# VHH nanobody against a bacterial ribonuclease P protein

The target is the ribonuclease P protein component from a Clostridiales bacterium, a small protein that assists the enzyme's RNA subunit in maturing transfer RNA. The binder is a nanobody of 120 residues. Its structures and its binding effects alike were calculated, never measured, so whether any version really binds is unknown. Both chains are numbered sequentially from their first residue, so binder positions will not match the usual antibody schemes.

Target sequence: MLKTTQTLRWNYEFSRVYKRGKFATGRYLSVHCFKRSPSLKHNQTRIPIDIVRVGFTNGHGRRTAVARNRAKRLLRAAFSVYEPSVKKGYDIVFLMKATVDLPTYQEVEKELGRHLSKLDLLIDGE

Starting binder sequence: QVQLQESGGGSVQAGGSLRLSCVASGSTFDLNKMDWYRQAPGKQRELVAGIIGGYYTKYGDFVKGRFTISRDNAKNTVYLQMDSLKPEDTAVYYCAAASYSSPYGRFQYWGHGTQVTVSS

Backbone model:
């Protein structure tokens, strides 16, 4: 991960993204994002506005730890491709749906990119 | 250090097709996105098509399904297939690339351009 990327660590942070954010969804996965205010804090420490924070998770029903870990690895690998182009100042949760068999890496990368674009989270590189 | 070389430009009548190629050479192992831009005389440079990684593609609004970007991983090459060409597609077409380490995803490398001319 880049220096400007951190991971989401606490359940309330995931809950905040789900409750107050926007989302895009498709066949294999969903992406949820929440734009942070400059004043947002954790334990009285300000969260830097020039970072993106990310979490990787599974939908309900993915039963084994092995399958859940593979799903997270697919999400992380696909995210790494887009990471340099992702806007800062957001908390983003990537959720692999448990209602279908695990997709191929190619399917994850393609759908993840579409969701990031739909949510206007990709910087044009110029 | 990466060098980009465009080819495949030329003159064609309206309704015709061209296939542009952009070959990347040098330290290409960490290139994460490659785009095609165009610039007509007196106009600002504009996005034509882009590919991030191997599978996410995007297109400028004016393309309207006429152009297709693709990437050949084995040859470090990105293509732009241009069909149903119109005179307003006349421009110099540039390839641009950015690495995974590029700040804010900015393009670090630009080709010299290839001229596309579409006559009515």

In its starting model the nanobody used all three CDRs. From CDR1, the N32 side chain hydrogen-bonded to the backbone of target V81. In CDR2, I52 lay against V81 and Y82, and the backbones of G54 and Y55 hydrogen-bonded to E109. The Y55 side chain rested on Q106, E109 and K110. Y56 sat among Y82, G113, R114, S117 and L122, with a hydrogen bond to S117, and K58 formed a salt bridge with D124. In CDR3, Y100 covered V81 and P84, while G105 and F107 paired backbone to backbone with P84 and G125. Each mutant below was built on the parent sequence, meaning the best version at that point.

1. The first mutant carried G54R in CDR2. G54 had touched the target only through its backbone, which hydrogen-bonded to E109. The binder was changed by G54R, and what followed for binding was a predicted enhancement, so the substitution was kept. R54 held the same backbone hydrogen bond, and Y100 additionally reached S80. No new contact from the arginine side chain appeared, so the contacts do not really explain the gain.

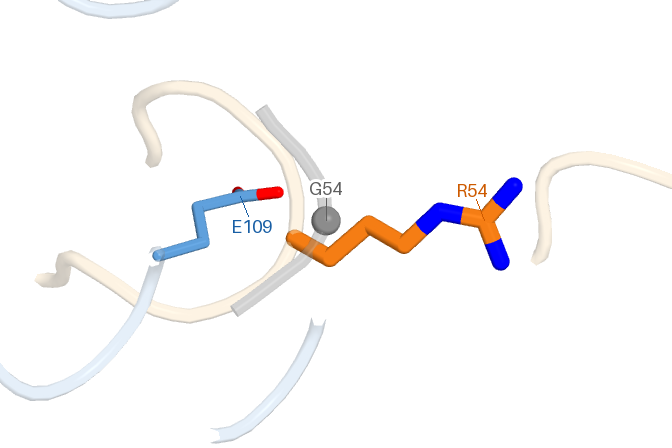
Close-up of G54R near target residue E109, with the old side chain in gray, the new one in orange and the target in blue. Here and below, any dashes link polar atoms that lie close in one sampled model; the text counts only contacts that most of the models share.

2. The next mutant carried G105M in CDR3, where G105 had paired backbone to backbone with P84. The G105M change was predicted to be neutral for binding, and the parent sequence stayed as it was. M105 made no lasting contact with the target, I52 came away from V81, and Y100 let go of S80 and V81. Losses like these would normally lead one to expect a drop in predicted affinity, so the contacts leave the neutral result unexplained.

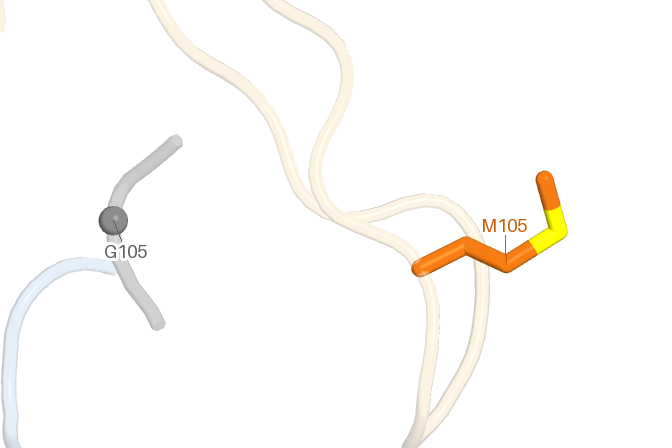
Close-up of G105M, with the old binder laid onto the new pose and no target residue close enough to be drawn.

3. This mutant paired D30G with N32T, both in CDR1. D30 had made no lasting contact, while the N32 side chain had hydrogen-bonded to the backbone of V81. So here's the deal with the D30G/N32T variant: it was predicted to bind the target better, and both substitutions were kept. T32 preserved the hydrogen bond and also rested on V81, probably because threonine's methyl group suits a valine neighbor. G30 still touched nothing. K33 and Y56 both gained contact with D124, though Y100 lost S80 and V81, and Y104 lost K88. The two substitutions were not tested apart.

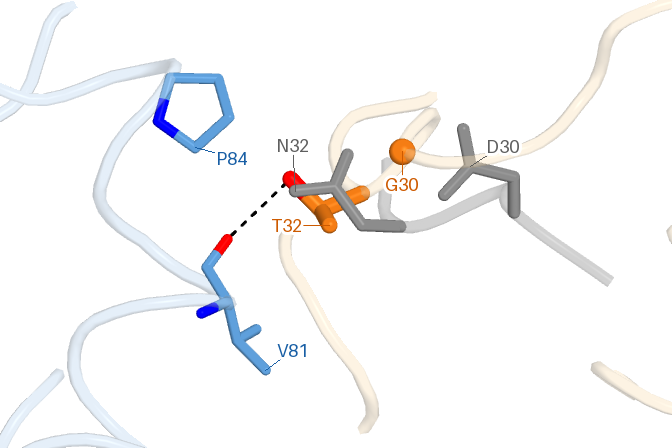
Close-up of N32T and D30G near target residues V81 and P84.

4. Here R54Y in CDR2 was combined with G105A in CDR3. R54 had offered its backbone hydrogen bond to E109, and G105 had no lasting contact in this parent sequence. Against the target, R54Y/G105A made for a much worse binder by prediction, and neither substitution was kept. Y54 retained the backbone hydrogen bond and A105 touched nothing, but K33 and Y56 both lost their packing against D124. That loss may have contributed; which substitution caused it cannot be told.

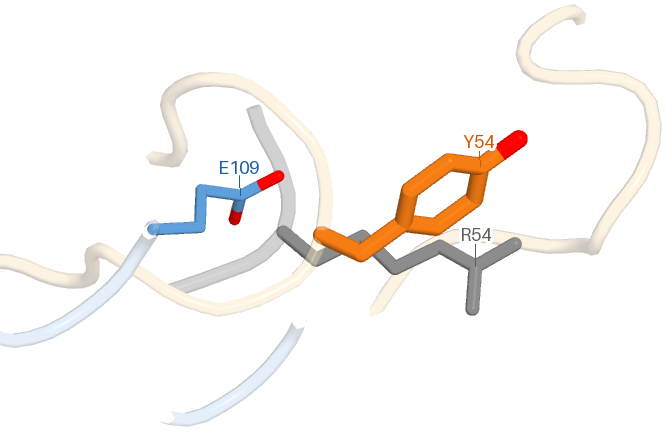
Close-up of R54Y near target residue E109.

5. This mutant carried Y104H in CDR3, at a position that had no lasting contact with the target in the parent sequence. Once Y104H was introduced, the binder became neither tighter nor weaker in the prediction, and the parent sequence was left unchanged. H104 did not settle against the target either. A swap between two side chains that both stay clear of the target would plausibly matter little.

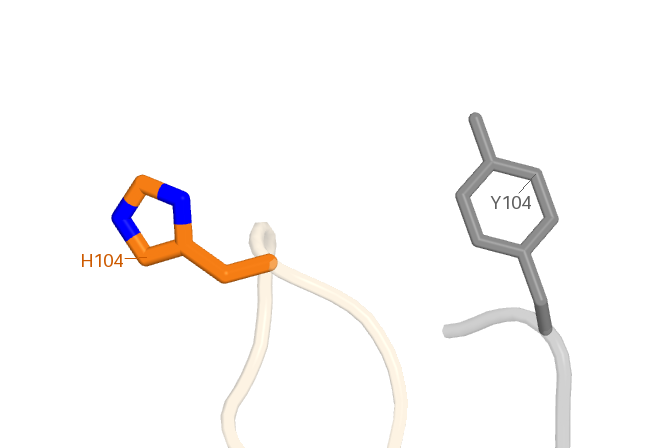
Close-up of Y104H, with the old binder laid onto the new pose and no target residue close enough to be drawn.

6. G53T changed a CDR2 glycine that had only grazed V81 and E109. After G53T, the predicted affinity for the target was far lower, and the substitution was dropped. The model could not place T53 reliably, so its new contacts are unknown. One likely reason is size: glycine has no side chain, and threonine brings extra bulk to a spot already close to the target.

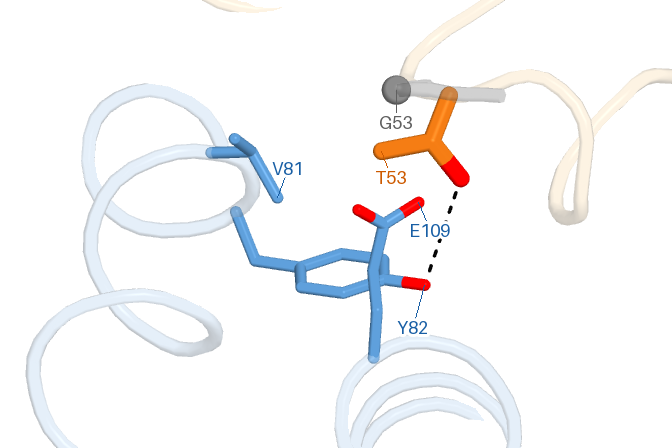
Close-up of G53T near target residues V81, Y82 and E109.

7. Three substitutions came together in this mutant: K33R in CDR1, with P103E and F107M in CDR3. K33 had lain against D124, while P103 and F107 had no lasting contact. The binder was changed by K33R/P103E/F107M, with a predicted enhancement of binding, and all three were kept. The R33 side chain hydrogen-bonded to S85 and to the backbone of D124. E103 came lightly against P84, and M107 against E126. Y100 regained S80 and V81, and Y104 regained K88, while T32 lost its hydrogen bond to V81 and Y56 lost those to S117 and D124. Arginine's larger polar head group may have helped, but the three effects cannot be separated.

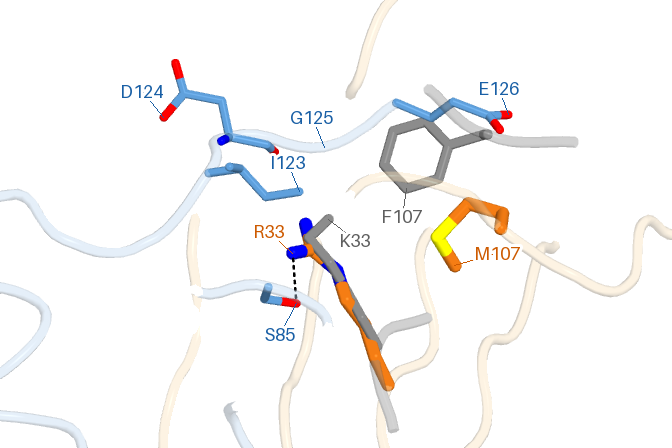
Close-up of K33R and F107M near target residues S85, I123, D124, G125 and E126.

8. Y55L replaced a CDR2 tyrosine that had rested on Q106, E109 and K110. The Y55L change was predicted to hurt binding badly, and the parent sequence kept its tyrosine. L55 still met Q106 and K110 but lost E109. Y56 gained G113 and a hydrogen bond to S117, evidently without making up the difference. Leucine is smaller than tyrosine and has neither its aromatic ring nor its hydroxyl, which probably left this patch less well covered.

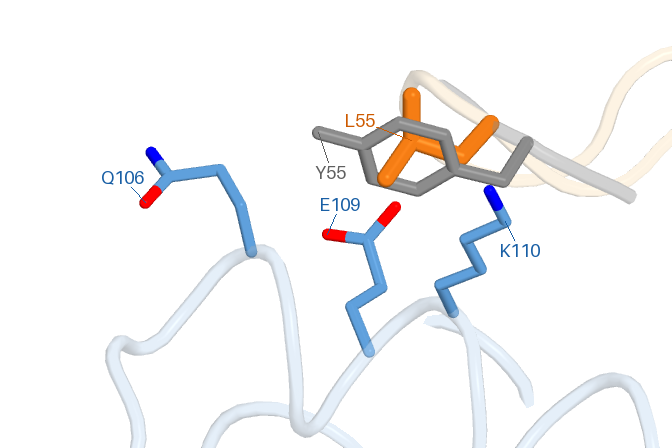
Close-up of Y55L near target residues Q106, E109 and K110.

9. R54G returned position 54 to the glycine of the starting design. R54 had touched the target through its backbone hydrogen bond to E109. So here's the deal with the R54G variant: it was predicted to bind the target better, and glycine was carried forward. G54 made the same backbone hydrogen bond, so the listed contacts do not account for the gain. Arginine had been favored here in the starting design, which suggests that the preference depends on the rest of the sequence.

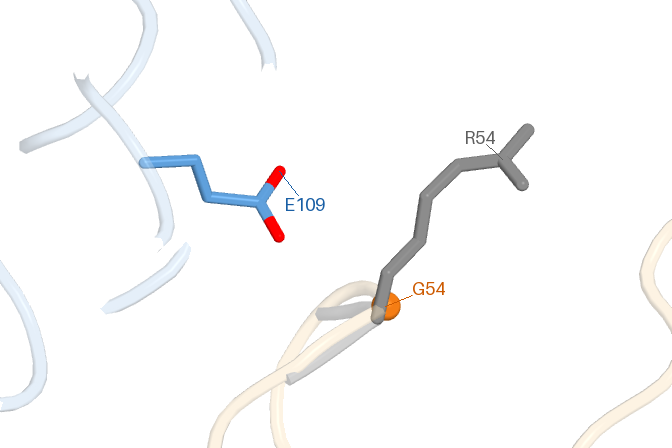
Close-up of R54G near target residue E109.

10. E103R reversed a charge in CDR3. In the model of the new parent sequence, E103 lay against L2 and T4, hydrogen-bonded to T4 and formed a salt bridge with K88. Against the target, E103R made for a much worse binder by prediction, and it was not kept. R103 had no lasting contact, and the backbone hydrogen bonds from Y104 to P84 and from M107 to E126 also disappeared. The likely reason is charge: arginine should repel K88, where glutamate attracts it.

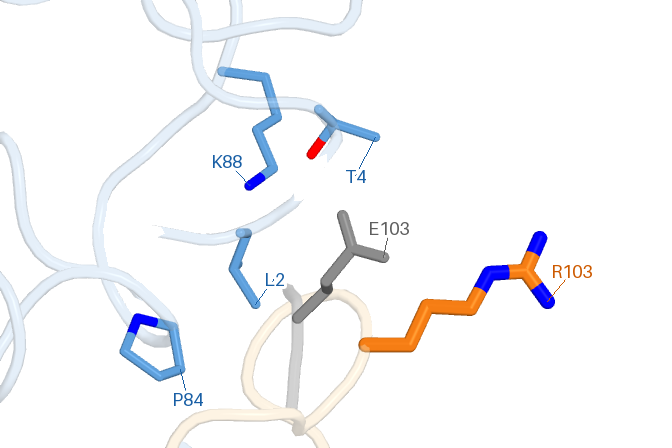
Close-up of E103R near target residues L2, T4, P84 and K88.

11. This mutant combined Y55N and Y56D in CDR2 with S102P in CDR3. Y55 had covered Q106, E109 and K110. Y56 had packed among Y82, S117 and L122 with a hydrogen bond to S117, and S102 had lightly met L2 and P84. Once Y55N/Y56D/S102P was introduced, the binder became far weaker in the prediction, and the parent sequence stood. None of the three new residues could be placed reliably. Losing two aromatic side chains from the interface probably cost a good deal, though the shares are unknown.

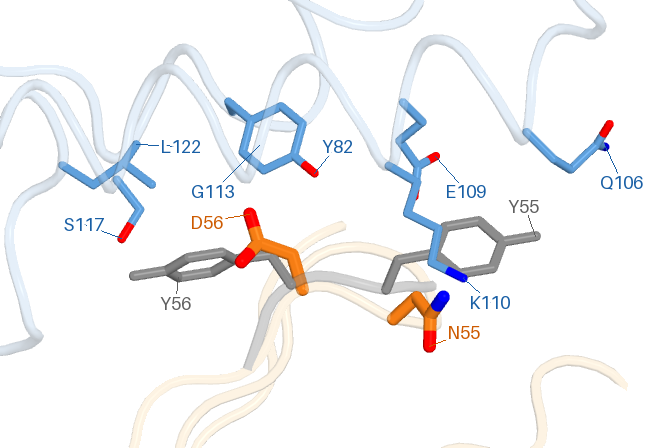
Close-up of Y56D and Y55N, laid onto the earlier design's pose, near target residues Y82, Q106, E109, K110, G113, S117 and L122.

12. R33Y tested CDR1 position 33 alone. The R33 side chain had hydrogen-bonded to S85 and to the backbone of I123. After R33Y, the predicted affinity for the target was far lower, and arginine stayed. The model gave no dependable placement for Y33. Tyrosine lacks arginine's positive charge, a plausible handicap beside a target tail that carries D124 and E126.

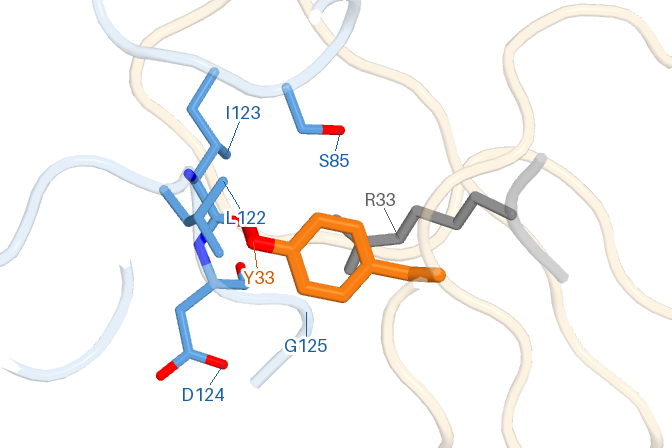
Close-up of R33Y near target residues S85, L122, I123, D124 and G125.

13. R33E in CDR1 was joined by Y100I and S102N in CDR3. R33 had made the hydrogen bonds just described, Y100 had covered S80 and V81, and S102 had brushed L2 and P84. The binder was changed by R33E/Y100I/S102N, and the prediction was a severe impairment of binding, so nothing was carried forward. All three new residues lacked a reliable placement. A negative charge at position 33 would be expected to sit poorly near the acidic tail, but the blame cannot be divided.

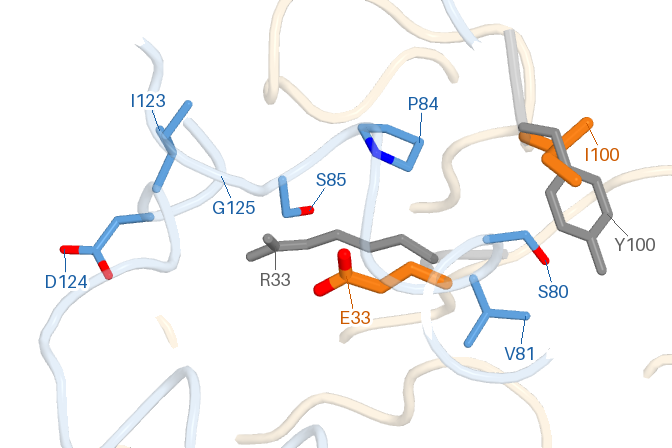
Close-up of Y100I and R33E near target residues S80, V81, P84, S85, I123, D124 and G125.

14. This mutant changed two CDR2 neighbors, G53D and Y55F. G53 had lightly met V81 and E109, and Y55 had rested on Q106, E109 and K110. The G53D/Y55F change was predicted to hurt binding severely, and the parent sequence was retained. Neither new residue could be placed with confidence. Aspartate may be repelled by E109, which is also acidic, but the part played by the lost tyrosine hydroxyl remains open.

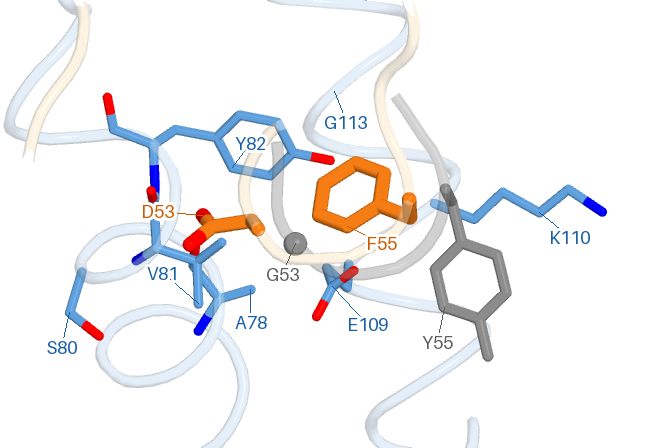
Close-up of Y55F and G53D, laid onto the earlier design's pose, near target residues A78, S80, V81, Y82, E109, K110 and G113.

15. D35G in CDR1 came with E103I and G105W in CDR3. D35 had only brushed G125, E103 had held L2, T4 and K88, and G105 had paired with the backbone of P84. So here's the deal with the D35G/E103I/G105W variant: it was predicted to bind the target much worse, and it was set aside. W105 lay on D124 and G125 and hydrogen-bonded to the backbone of I123, while Y100 picked up L2, E83 and P84. In exchange, R33 lost both its hydrogen bonds, T32 left V81, and I103 only skimmed L2 and P84. Uncharged isoleucine cannot form the salt bridge to K88, which is one likely part of the cost.

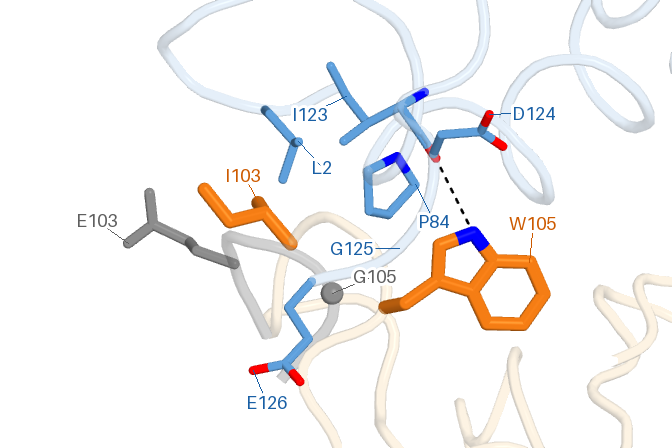
Close-up of G105W and E103I, with the old binder laid onto the new pose, near target residues L2, P84, I123, D124, G125 and E126.

16. G54S in CDR2 was paired with E103Y in CDR3. G54 had supplied its backbone hydrogen bond to E109, and E103 its contacts with L2, T4 and K88. Against the target, G54S/E103Y made for a worse binder by prediction, and the parent sequence was unchanged. S54 kept the backbone hydrogen bond, but Y103 found no lasting contact. Y100 gained L2 and E83, while Y104 and M107 lost their backbone hydrogen bonds to P84 and E126. Tyrosine's lack of a negative charge to offer K88 may explain part of the predicted drop.

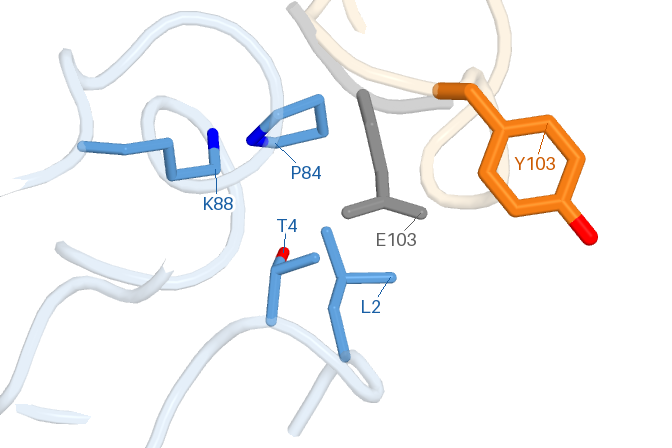
Close-up of E103Y near target residues L2, T4, P84 and K88.

17. K58M in CDR2 was combined with Y100I and Y104L in CDR3. K58 had by now only light contact with D124. Y100 had covered S80 and V81, and Y104 had lain on K88 and paired with the backbone of P84. Once K58M/Y100I/Y104L was introduced, the binder became far weaker in the prediction, and none of it was kept. M58 and L104 made only glancing contacts, and I100 kept S80 but not V81. E103 also lost its packing on T4 and its salt bridge with K88. Replacing two tyrosines with smaller aliphatic side chains probably thinned the CDR3 contact, though K58M may have contributed.

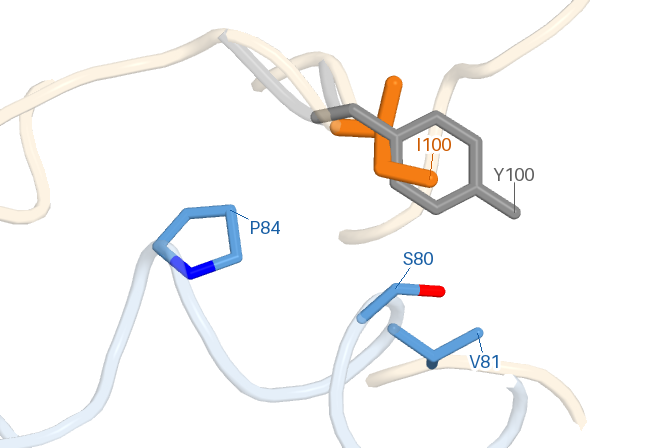
Close-up of Y100I near target residues S80, V81 and P84.

18. This mutant joined G54H in CDR2 to M107K in CDR3. G54 had made its backbone hydrogen bond to E109, and M107 had lain against E126 with a backbone hydrogen bond to it. After G54H/M107K, the predicted affinity for the target was far lower, and the parent sequence held. H54 kept the backbone hydrogen bond, but K107 had no lasting contact. Y37 left E126, and E103 lost L2 and its hydrogen bond to T4, despite new contacts from T32 and Y100. Charge alone would have favored lysine near E126, so the result is better matched by the lost contacts than by simple electrostatics.

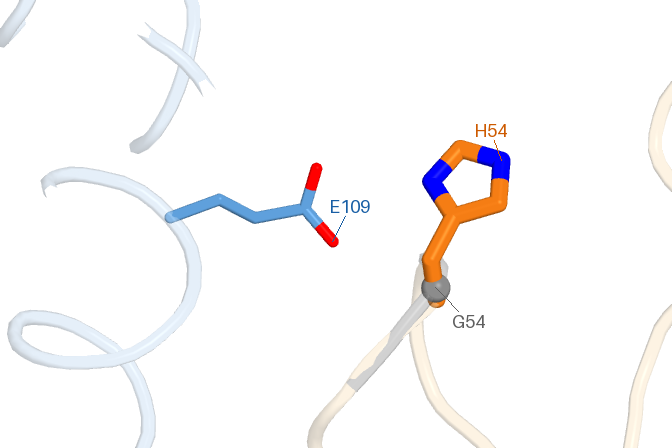
Close-up of G54H near target residue E109.

The best design overall was the parent sequence as it stood after R54G. It differed from the start by D30G, N32T, K33R, P103E and F107M, and was predicted to bind far better.

Final binder sequence: QVQLQESGGGSVQAGGSLRLSCVASGSTFGLTRMDWYRQAPGKQRELVAGIIGGYYTKYGDFVKGRFTISRDNAKNTVYLQMDSLKPEDTAVYYCAAASYSSEYGRMQYWGHGTQVTVSS

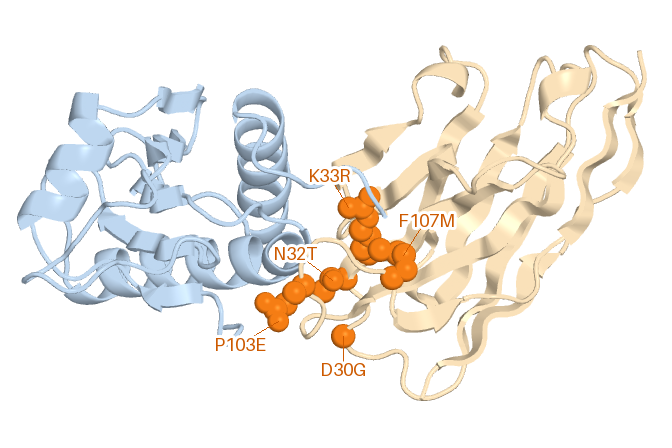
The whole final complex, with the target in pale blue, the binder in pale orange and the side chains that differ from the start as orange spheres.

What this target wants from a binder, as far as the predictions favor anything, is a set of well-placed polar and aromatic side chains, with glycine kept at a few close positions. At position 33, arginine suited the stretch from S85 to the acidic tail; tyrosine alone was predicted to be much worse, as was glutamate in a combination. At position 103, glutamate matched K88 and T4. Arginine alone was strongly disfavored there by the predictions, and isoleucine and tyrosine appeared only in combinations that were also predicted to bind less well.

Position 55 favored tyrosine over Q106, E109 and K110, since leucine alone carried a large predicted cost. Tyrosines at 56 and 100 look valuable too, but their replacements were never tested alone. Position 53 favored glycine, with threonine clearly poor in the predictions. Position 54 worked through its backbone, and its predicted preference shifted: arginine helped early, glycine later. Threonine at 32 and methionine at 107 arrived with other substitutions, so their own worth is uncertain.

Positions 104 and 105 tolerated histidine and methionine, respectively, in earlier parent sequences, which does not show that they would in the final one. The predictions favor avoiding positive charge at 103, added bulk at 53 and loss of the aromatic ring at 55. They also caution against counting contacts: several mutants gained new ones and were still predicted to bind worse.